Tuning a minibinder against a Rhodobacterales lipoprotein

The starting design is an 84-residue minibinder that lays its helix against a target helix and pairs its fourth strand with a target strand. That target is an ABC-type transport auxiliary lipoprotein component domain-containing protein from Rhodobacterales, possibly just one domain of it. All structures and binding effects here are computed, not measured.

Target: MAGPLDLGGGDDLANTIKQAIQGELLAGGMFRVNATPINIIVTELKPDSFNGSWTIGLQAYSRKSSGYAIQSTTGFSTSFSAVSACNNTATAFNRALSDAIQKLVKDTRFKSLL

Starting binder: ELNVEIDILAYYKYREEDKYTRRLLFELVKPKTGKRALYEITATSKSPDLALSALLPFVVALADKFEETDEEANQVIRITILEQ

Predicted starting complex, target first:
Amino acid sequence: MAGPLDLGGGDDLANTIKQAIQGELLAGGMFRVNATPINIIVTELKPDSFNGSWTIGLQAYSRKSSGYAIQSTTGFSTSFSAVSACNNTATAFNRALSDAIQKLVKDTRFKSLL
Amino acid sequence: ELNVEIDILAYYKYREEDKYTRRLLFELVKPKTGKRALYEITATSKSPDLALSALLPFVVALADKFEETDEEANQVIRITILEQ
């Protein structure tokens, strides 16, 4: 029954509706409130415009584990003009962040945080 | 055809002092088996754009993991953007 991504601008009304939906899920036994929070710290966000790379460091931990860290390096082209280099950096950042998060979540140690 | 459906259940945005928080409650569902995984992701940063940018990659990564493993989950993930 859930629809597409809901990015509301009216936070108070949207929050009230969403909390009512969460209450219905909890009442139905669908929402499990005993989940262990997982904390993730972005420890490094380093572009290298000379070599065309982003290096992103993430550290993850929970109450069950002191956790682990990963580092992800994502390459991008530096052959474009100065204007293209600026746009390429912004575009490469989103891809680099996605790469780092994939690496973190797919790491076999991620299960130990649960 | 997709093996996993992504259902966005709630989205919050708010600001406290100079920090912006984006919070997303979503559910992953395998239509053929009925298995489900429920997550809440909270990202906080001094940059509102950076906090928002972190949410979608986590949804995609968790959906990929759910497709691969069938593990049902009820997890809270918190992301703190550390600016040096």

Each candidate makes substitutions in the baseline, the best binder so far.

The binder's Glu68 and Glu71 form salt bridges with target Lys106 and Lys111. Does E68W/E71D diminish binding? Yes, predicted binding drops, and the candidate has no reliable pose. Removing one charge and shortening the other's reach may undermine both bridges.

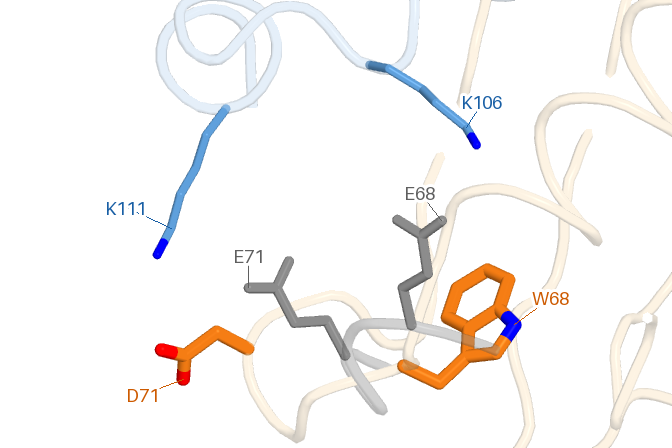
E68W/E71D, laid onto the baseline pose near target Lys106 and Lys111, with old side chains gray, new ones orange and target residues blue. Here and below, any dashes link polar atoms that lie close in one sampled model; the text counts only contacts that most of the models share.

Binder Leu9 grazes target Lys18, Ile21 and Leu25, while Arg23 has no consistent partner. How does L9F/R23I change predicted affinity? It falls. The binder's placement becomes uncertain, and the sparse original contacts don't explain why.

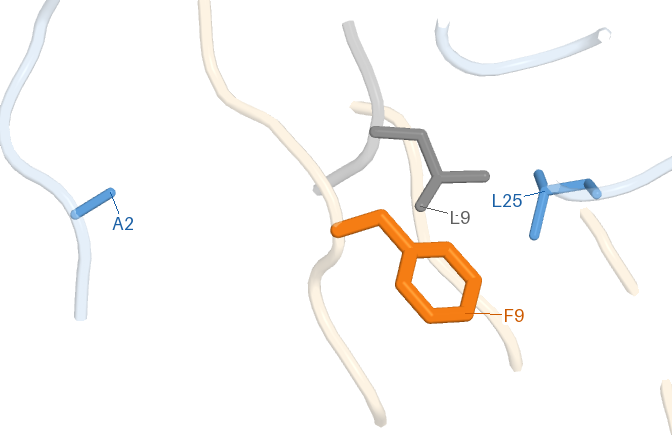
L9F near target Ala2 and Leu25.

On the binder's helix, Val60 brushes target Gln102 and Leu62 rests on Val105. Does V60A/L62F help, hurt or do neither? It is predicted to hurt, and no clear binding mode emerges. Phenylalanine may fit poorly, or alanine may give the helix less support.

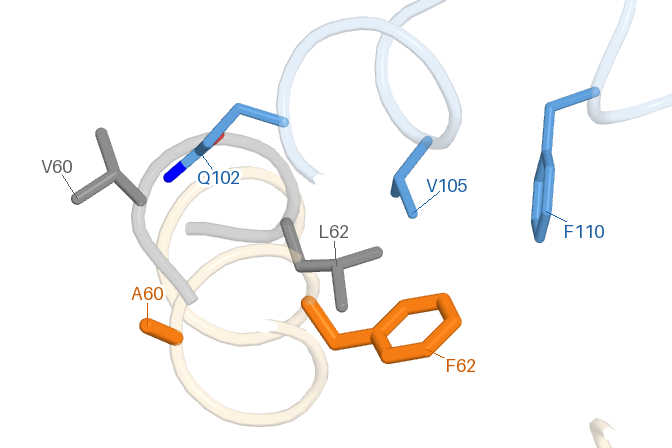
V60A/L62F near target Gln102, Val105 and Phe110.

Lys65, on the same helix, also meets target Val105, while Glu83 in the fourth strand makes no lasting contact. Is K65W/E83V worth making? Probably, yes: a large gain in binding is predicted, and this becomes the baseline. Trp65 spans target Val105, Phe110 and Leu114, and Val83 reaches Leu45, although the salt bridge to target Lys106 is lost. Both substitutions replace a charge with a nonpolar group beside hydrophobic surface, so either could drive the gain.

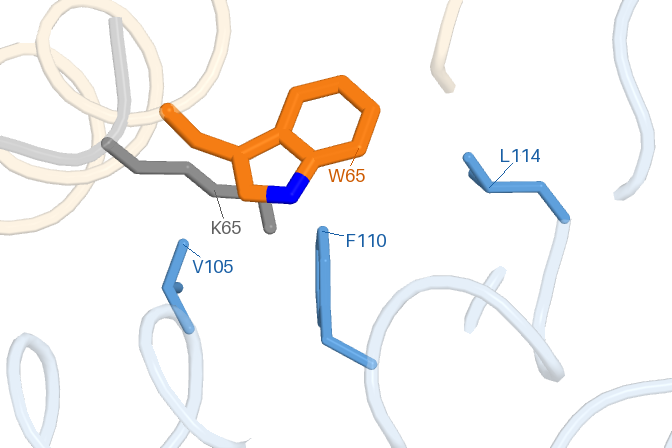
K65W with target Val105, Phe110 and Leu114.

Binder Tyr11 now lies against target Ile21 and shares a backbone hydrogen bond with target Leu25, while Tyr39 skims Val33. Does Y11L/Y39F leave binding increased, decreased or unchanged? Greatly decreased, in the prediction. The binder shifts, Leu11 only grazes target Gln19, and Phe39 has no stable partner. Other first-strand contacts vanish too, suggesting that the Tyr11 ring may help seat this strand.

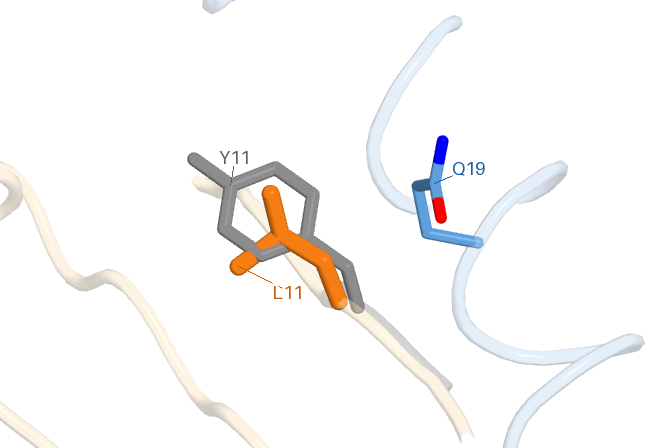
Y11L near target Gln19, with the old binder laid onto the new pose.

Binder Arg23 touches target Phe31 and hydrogen-bonds to its backbone, and Phe58 nestles against Ile40 and Ile101. Would you expect R23Y/F58Y to loosen the hold? Yes, the modelled hold loosens sharply, leaving no dependable pose. Plausible causes are losing arginine's hydrogen bond and burying a hydroxyl among nonpolar side chains.

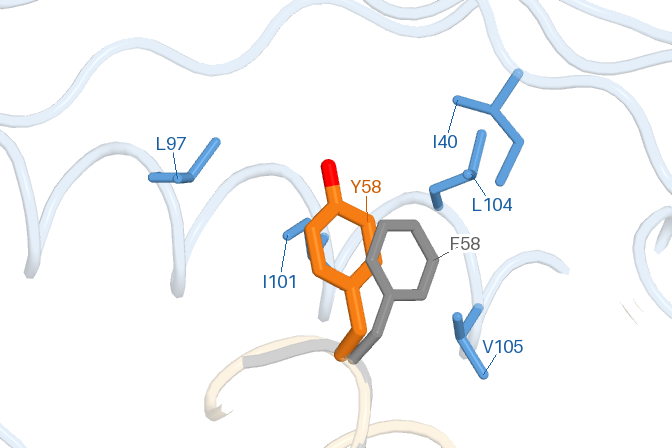
F58Y, laid onto the baseline pose, with target Ile40, Leu97, Ile101, Leu104 and Val105.

Binder Ile8 contacts target Thr16, Ile17 and Ala20, and Val83 contacts Leu45. Is binding diminished in I8M/V83P? Yes, a steep loss is predicted. The pose moves, and neither new residue keeps a steady contact. Both substitutions remove branched residues that favor strands, and proline also lacks a backbone NH, so the strands may be less well formed.

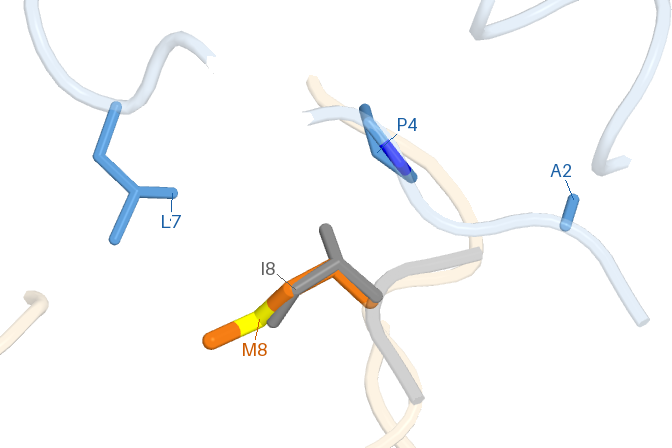
I8M near target Ala2, Pro4 and Leu7, with the old binder laid onto the new pose.

Val76, in a binder loop, touches target Val33, Ala35 and Pro37 and pairs with the Ile38 backbone. Binder Ile81 sits on Val42. What does V76P/I81V do to predicted affinity? It rises, and both substitutions join the baseline. Pro76 only brushes target Val33 through Ala35, and Val81 meets Ile40. Binder Glu68 regains its bridge to Lys106, while Glu72 takes over Lys111 from Glu71. Proline may set the loop in a useful shape, though its effect isn't isolated.

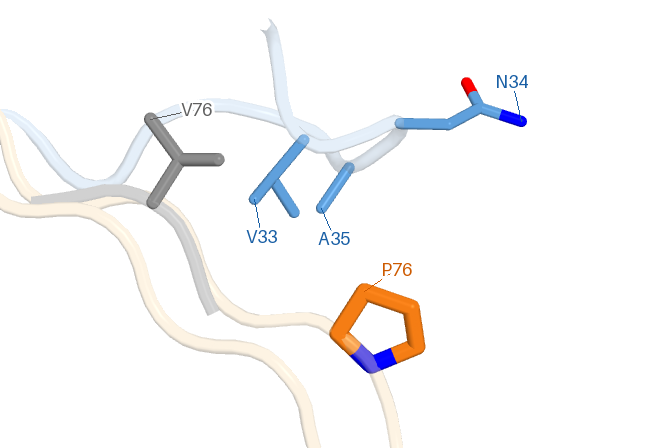
V76P near target Val33, Asn34 and Ala35, with the old binder laid onto the new pose.

In the binder's helix, Ser53 lightly touches target Asn94 and Leu97, and Pro57 rests against Ser98 and Ile101. Is S53L/P57H helpful, harmful or neutral? Very harmful to predicted binding. Yet Leu53 meets target Phe93 and Leu97, and His57 hydrogen-bonds to Asn94. These added contacts don't explain the loss, although crowding is possible.

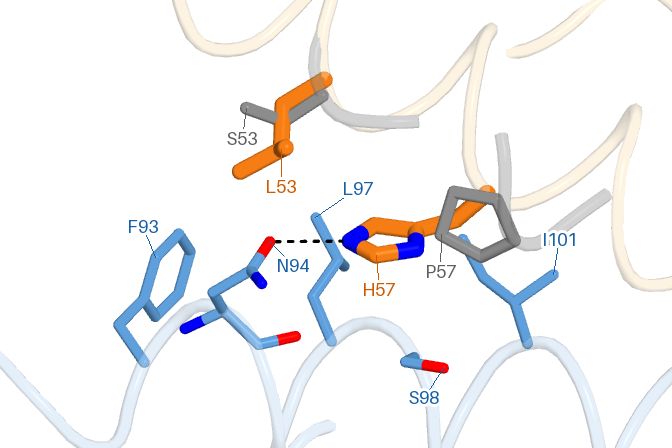
S53L/P57H with target Phe93, Asn94, Leu97, Ser98 and Ile101.

Binder Glu71 now lacks a regular partner, and Leu82 makes backbone hydrogen bonds with target Ile40 and Val42. Is E71L/L82I worthwhile? Not for binding, where little change is expected, so the baseline stays. Leu71 touches target Lys111, and Ile82 keeps the strand pairing, presumably because isoleucine suits a strand.

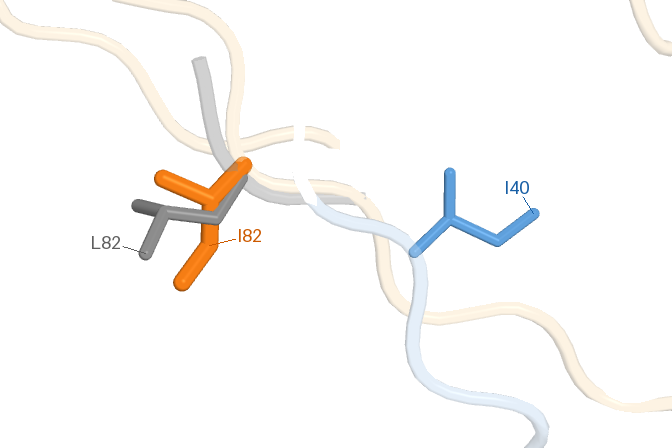
L82I beside target Ile40.

The binder's Leu25 leans on target Phe31, while its loop residue Thr33 has no steady contact. Does L25R/T33S raise binding, lower it or leave it alone? It lowers predicted binding. Neither new residue engages the target consistently, and binder Ala10 and Arg23 also lose Phe31. A charge may disrupt the packing around that ring.

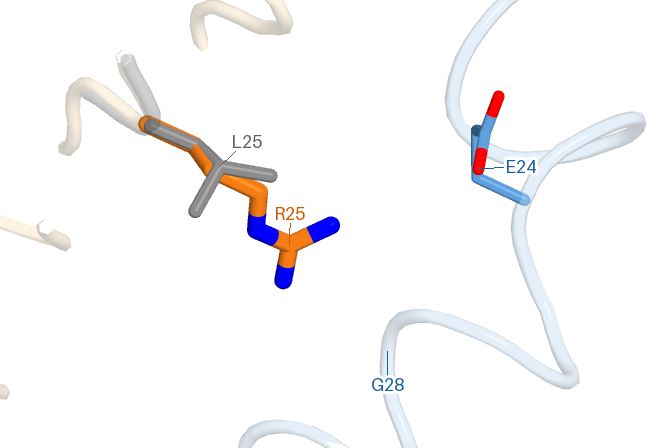
L25R near target Glu24 and Gly28, with the old binder laid onto the new pose.

Binder Ile77 touches target Leu114. Would L25R/I77V, which again replaces the leucine on target Phe31, loosen the hold? Yes, the computed hold is far weaker. Arg25 does reach Phe31, and Val77 meets target Ile38 and Leu114, but the binder shifts and its Ala10 and Arg23 again lose Phe31. That repetition casts suspicion on L25R.

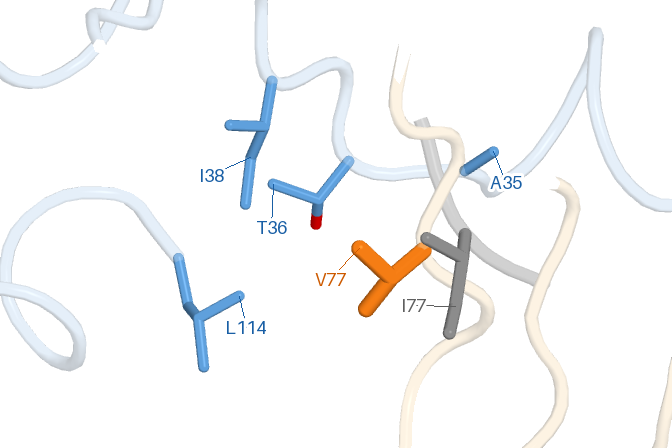
I77V with target Ala35, Thr36, Ile38 and Leu114.

Binder Leu62 lies against target Val105 and Phe110, and Leu82 pairs with Ile40 and Val42. Does L62N/L82F diminish binding? Yes, predicted binding falls heavily, and the candidate cannot be placed with confidence. Polar asparagine probably suits this hydrophobic patch poorly, though the bulkier Phe82 may contribute.

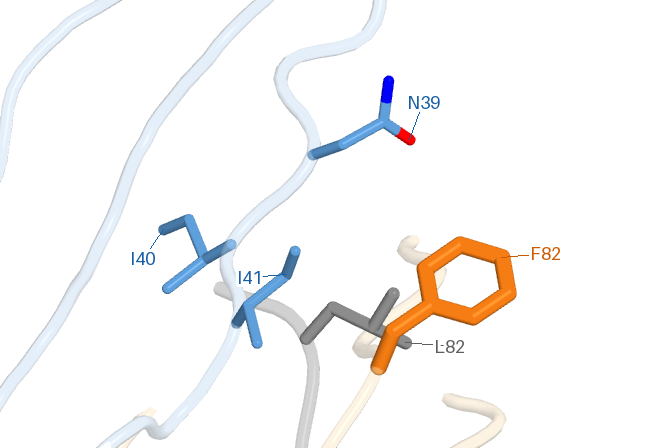
L82F beside target Asn39, Ile40 and Ile41.

Binder Pro57 still contacts target Ser98 and Ile101, and Leu82 still pairs with the target strand. How does predicted affinity respond to P57H/L82I? It holds about steady, and the baseline is kept. His57 hydrogen-bonds to target Asn94, and Ile82 preserves the pairing. Since histidine is tolerated here, the S53L/P57H loss likely comes from Leu53, alone or together with His57.

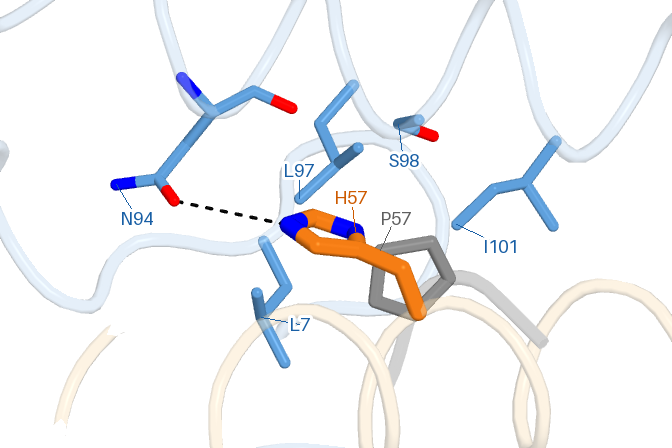
P57H with target Leu7, Asn94, Leu97, Ser98 and Ile101.

Binder Leu50 meets target Phe93, and Ala61 tucks against Ile101, Gln102 and Val105. Does L50A/A61M help, hurt or make no difference? It is predicted to hurt badly, with no trustworthy pose. Methionine may be too large for the space between the helices, while Ala50 may fall short of Phe93.

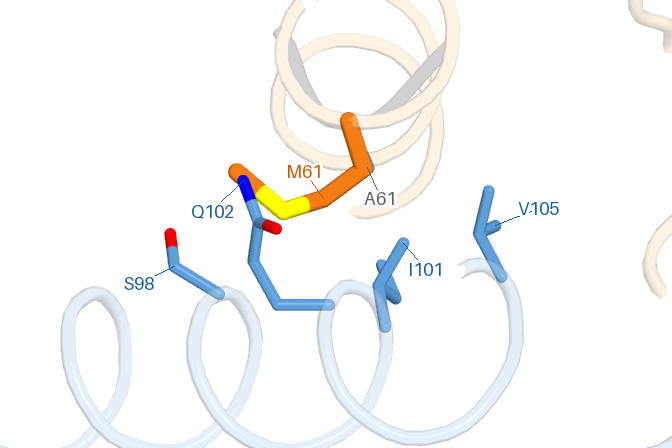
A61M, laid onto the baseline pose, with target Ser98, Ile101, Gln102 and Val105.

Binder Glu27 has no stable target contact, while Leu56 covers target Leu13, Ala14 and Ile17. Is E27R/L56K worth adopting? Not for binding: essentially no change is expected, and the baseline stands. Arg27 stays unengaged. Lys56 keeps leucine's partners and hydrogen-bonds to the target's Gly10 backbone, its hydrocarbon stem apparently standing in for leucine.

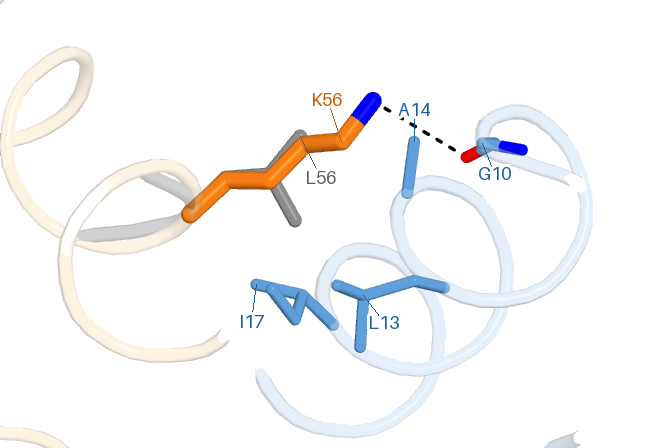
L56K with target Gly10, Leu13, Ala14 and Ile17.

With binder Leu50 on target Phe93 and Pro57 on Ser98 and Ile101, is binding increased, decreased or unchanged by L50V/P57L? Roughly unchanged, by prediction, so neither is carried forward. Val50 still reaches Phe93, and Leu57 meets target Leu97 and Ser98. Both sites seem to accept other nonpolar shapes.

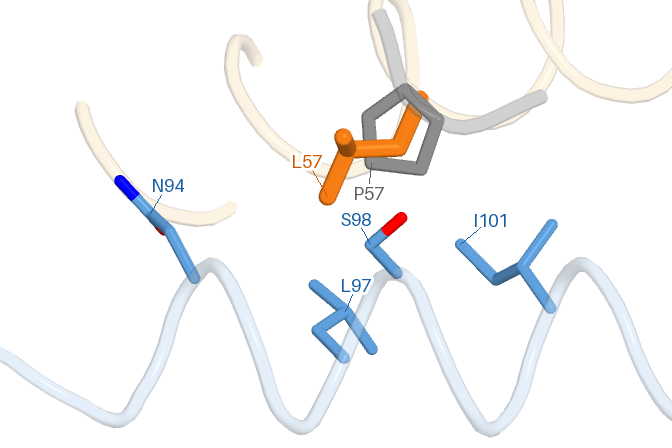
P57L with target Asn94, Leu97, Ser98 and Ile101.

The best design overall carries K65W/V76P/I81V/E83V and is predicted to bind far better than the start, with a confidently modelled interface.

Final binder: ELNVEIDILAYYKYREEDKYTRRLLFELVKPKTGKRALYEITATSKSPDLALSALLPFVVALADWFEETDEEANQPIRITVLVQ

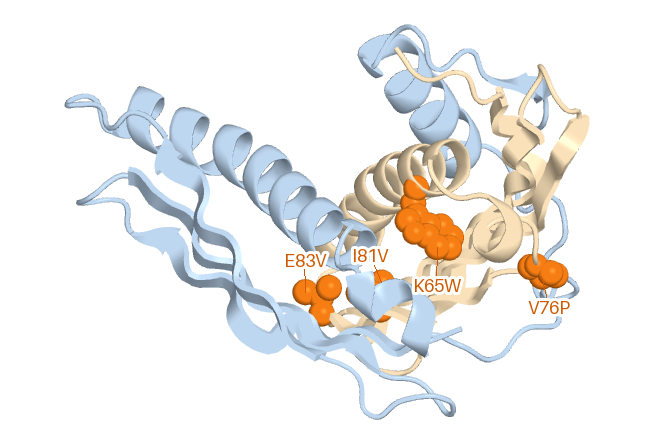
The final complex, with the target pale blue, the binder pale orange and the K65W/V76P/I81V/E83V side chains as orange spheres.

The predictions favor a hydrophobic face on the binder's helix: Phe58 against target Ile40 and Ile101, a small Ala61, and Leu62 with a broad Trp65 over the patch formed by target Val105, Phe110 and Leu114. At its edge, the binder's acidic Asp64, Glu68 and Glu72 meet target Lys106 and Lys111.

They also favor backbone pairing from binder Arg78, Thr80 and Leu82 to target Ile38, Ile40 and Val42, with proline in the preceding loop and valines at 81 and 83. Binder Ala10, Arg23 and Leu25 surround target Phe31, while Ile8 and Tyr11 rest on the target's Ala20 and Ile21.

Binder positions 56 and 57 appear tolerant. Because the substitutions come in pairs, the warnings are inferences: avoid added polarity at 58 and 62, bulk at 53 and 61, arginine at 25, proline at 83, and changes that disturb the packing of Ile8 and Tyr11.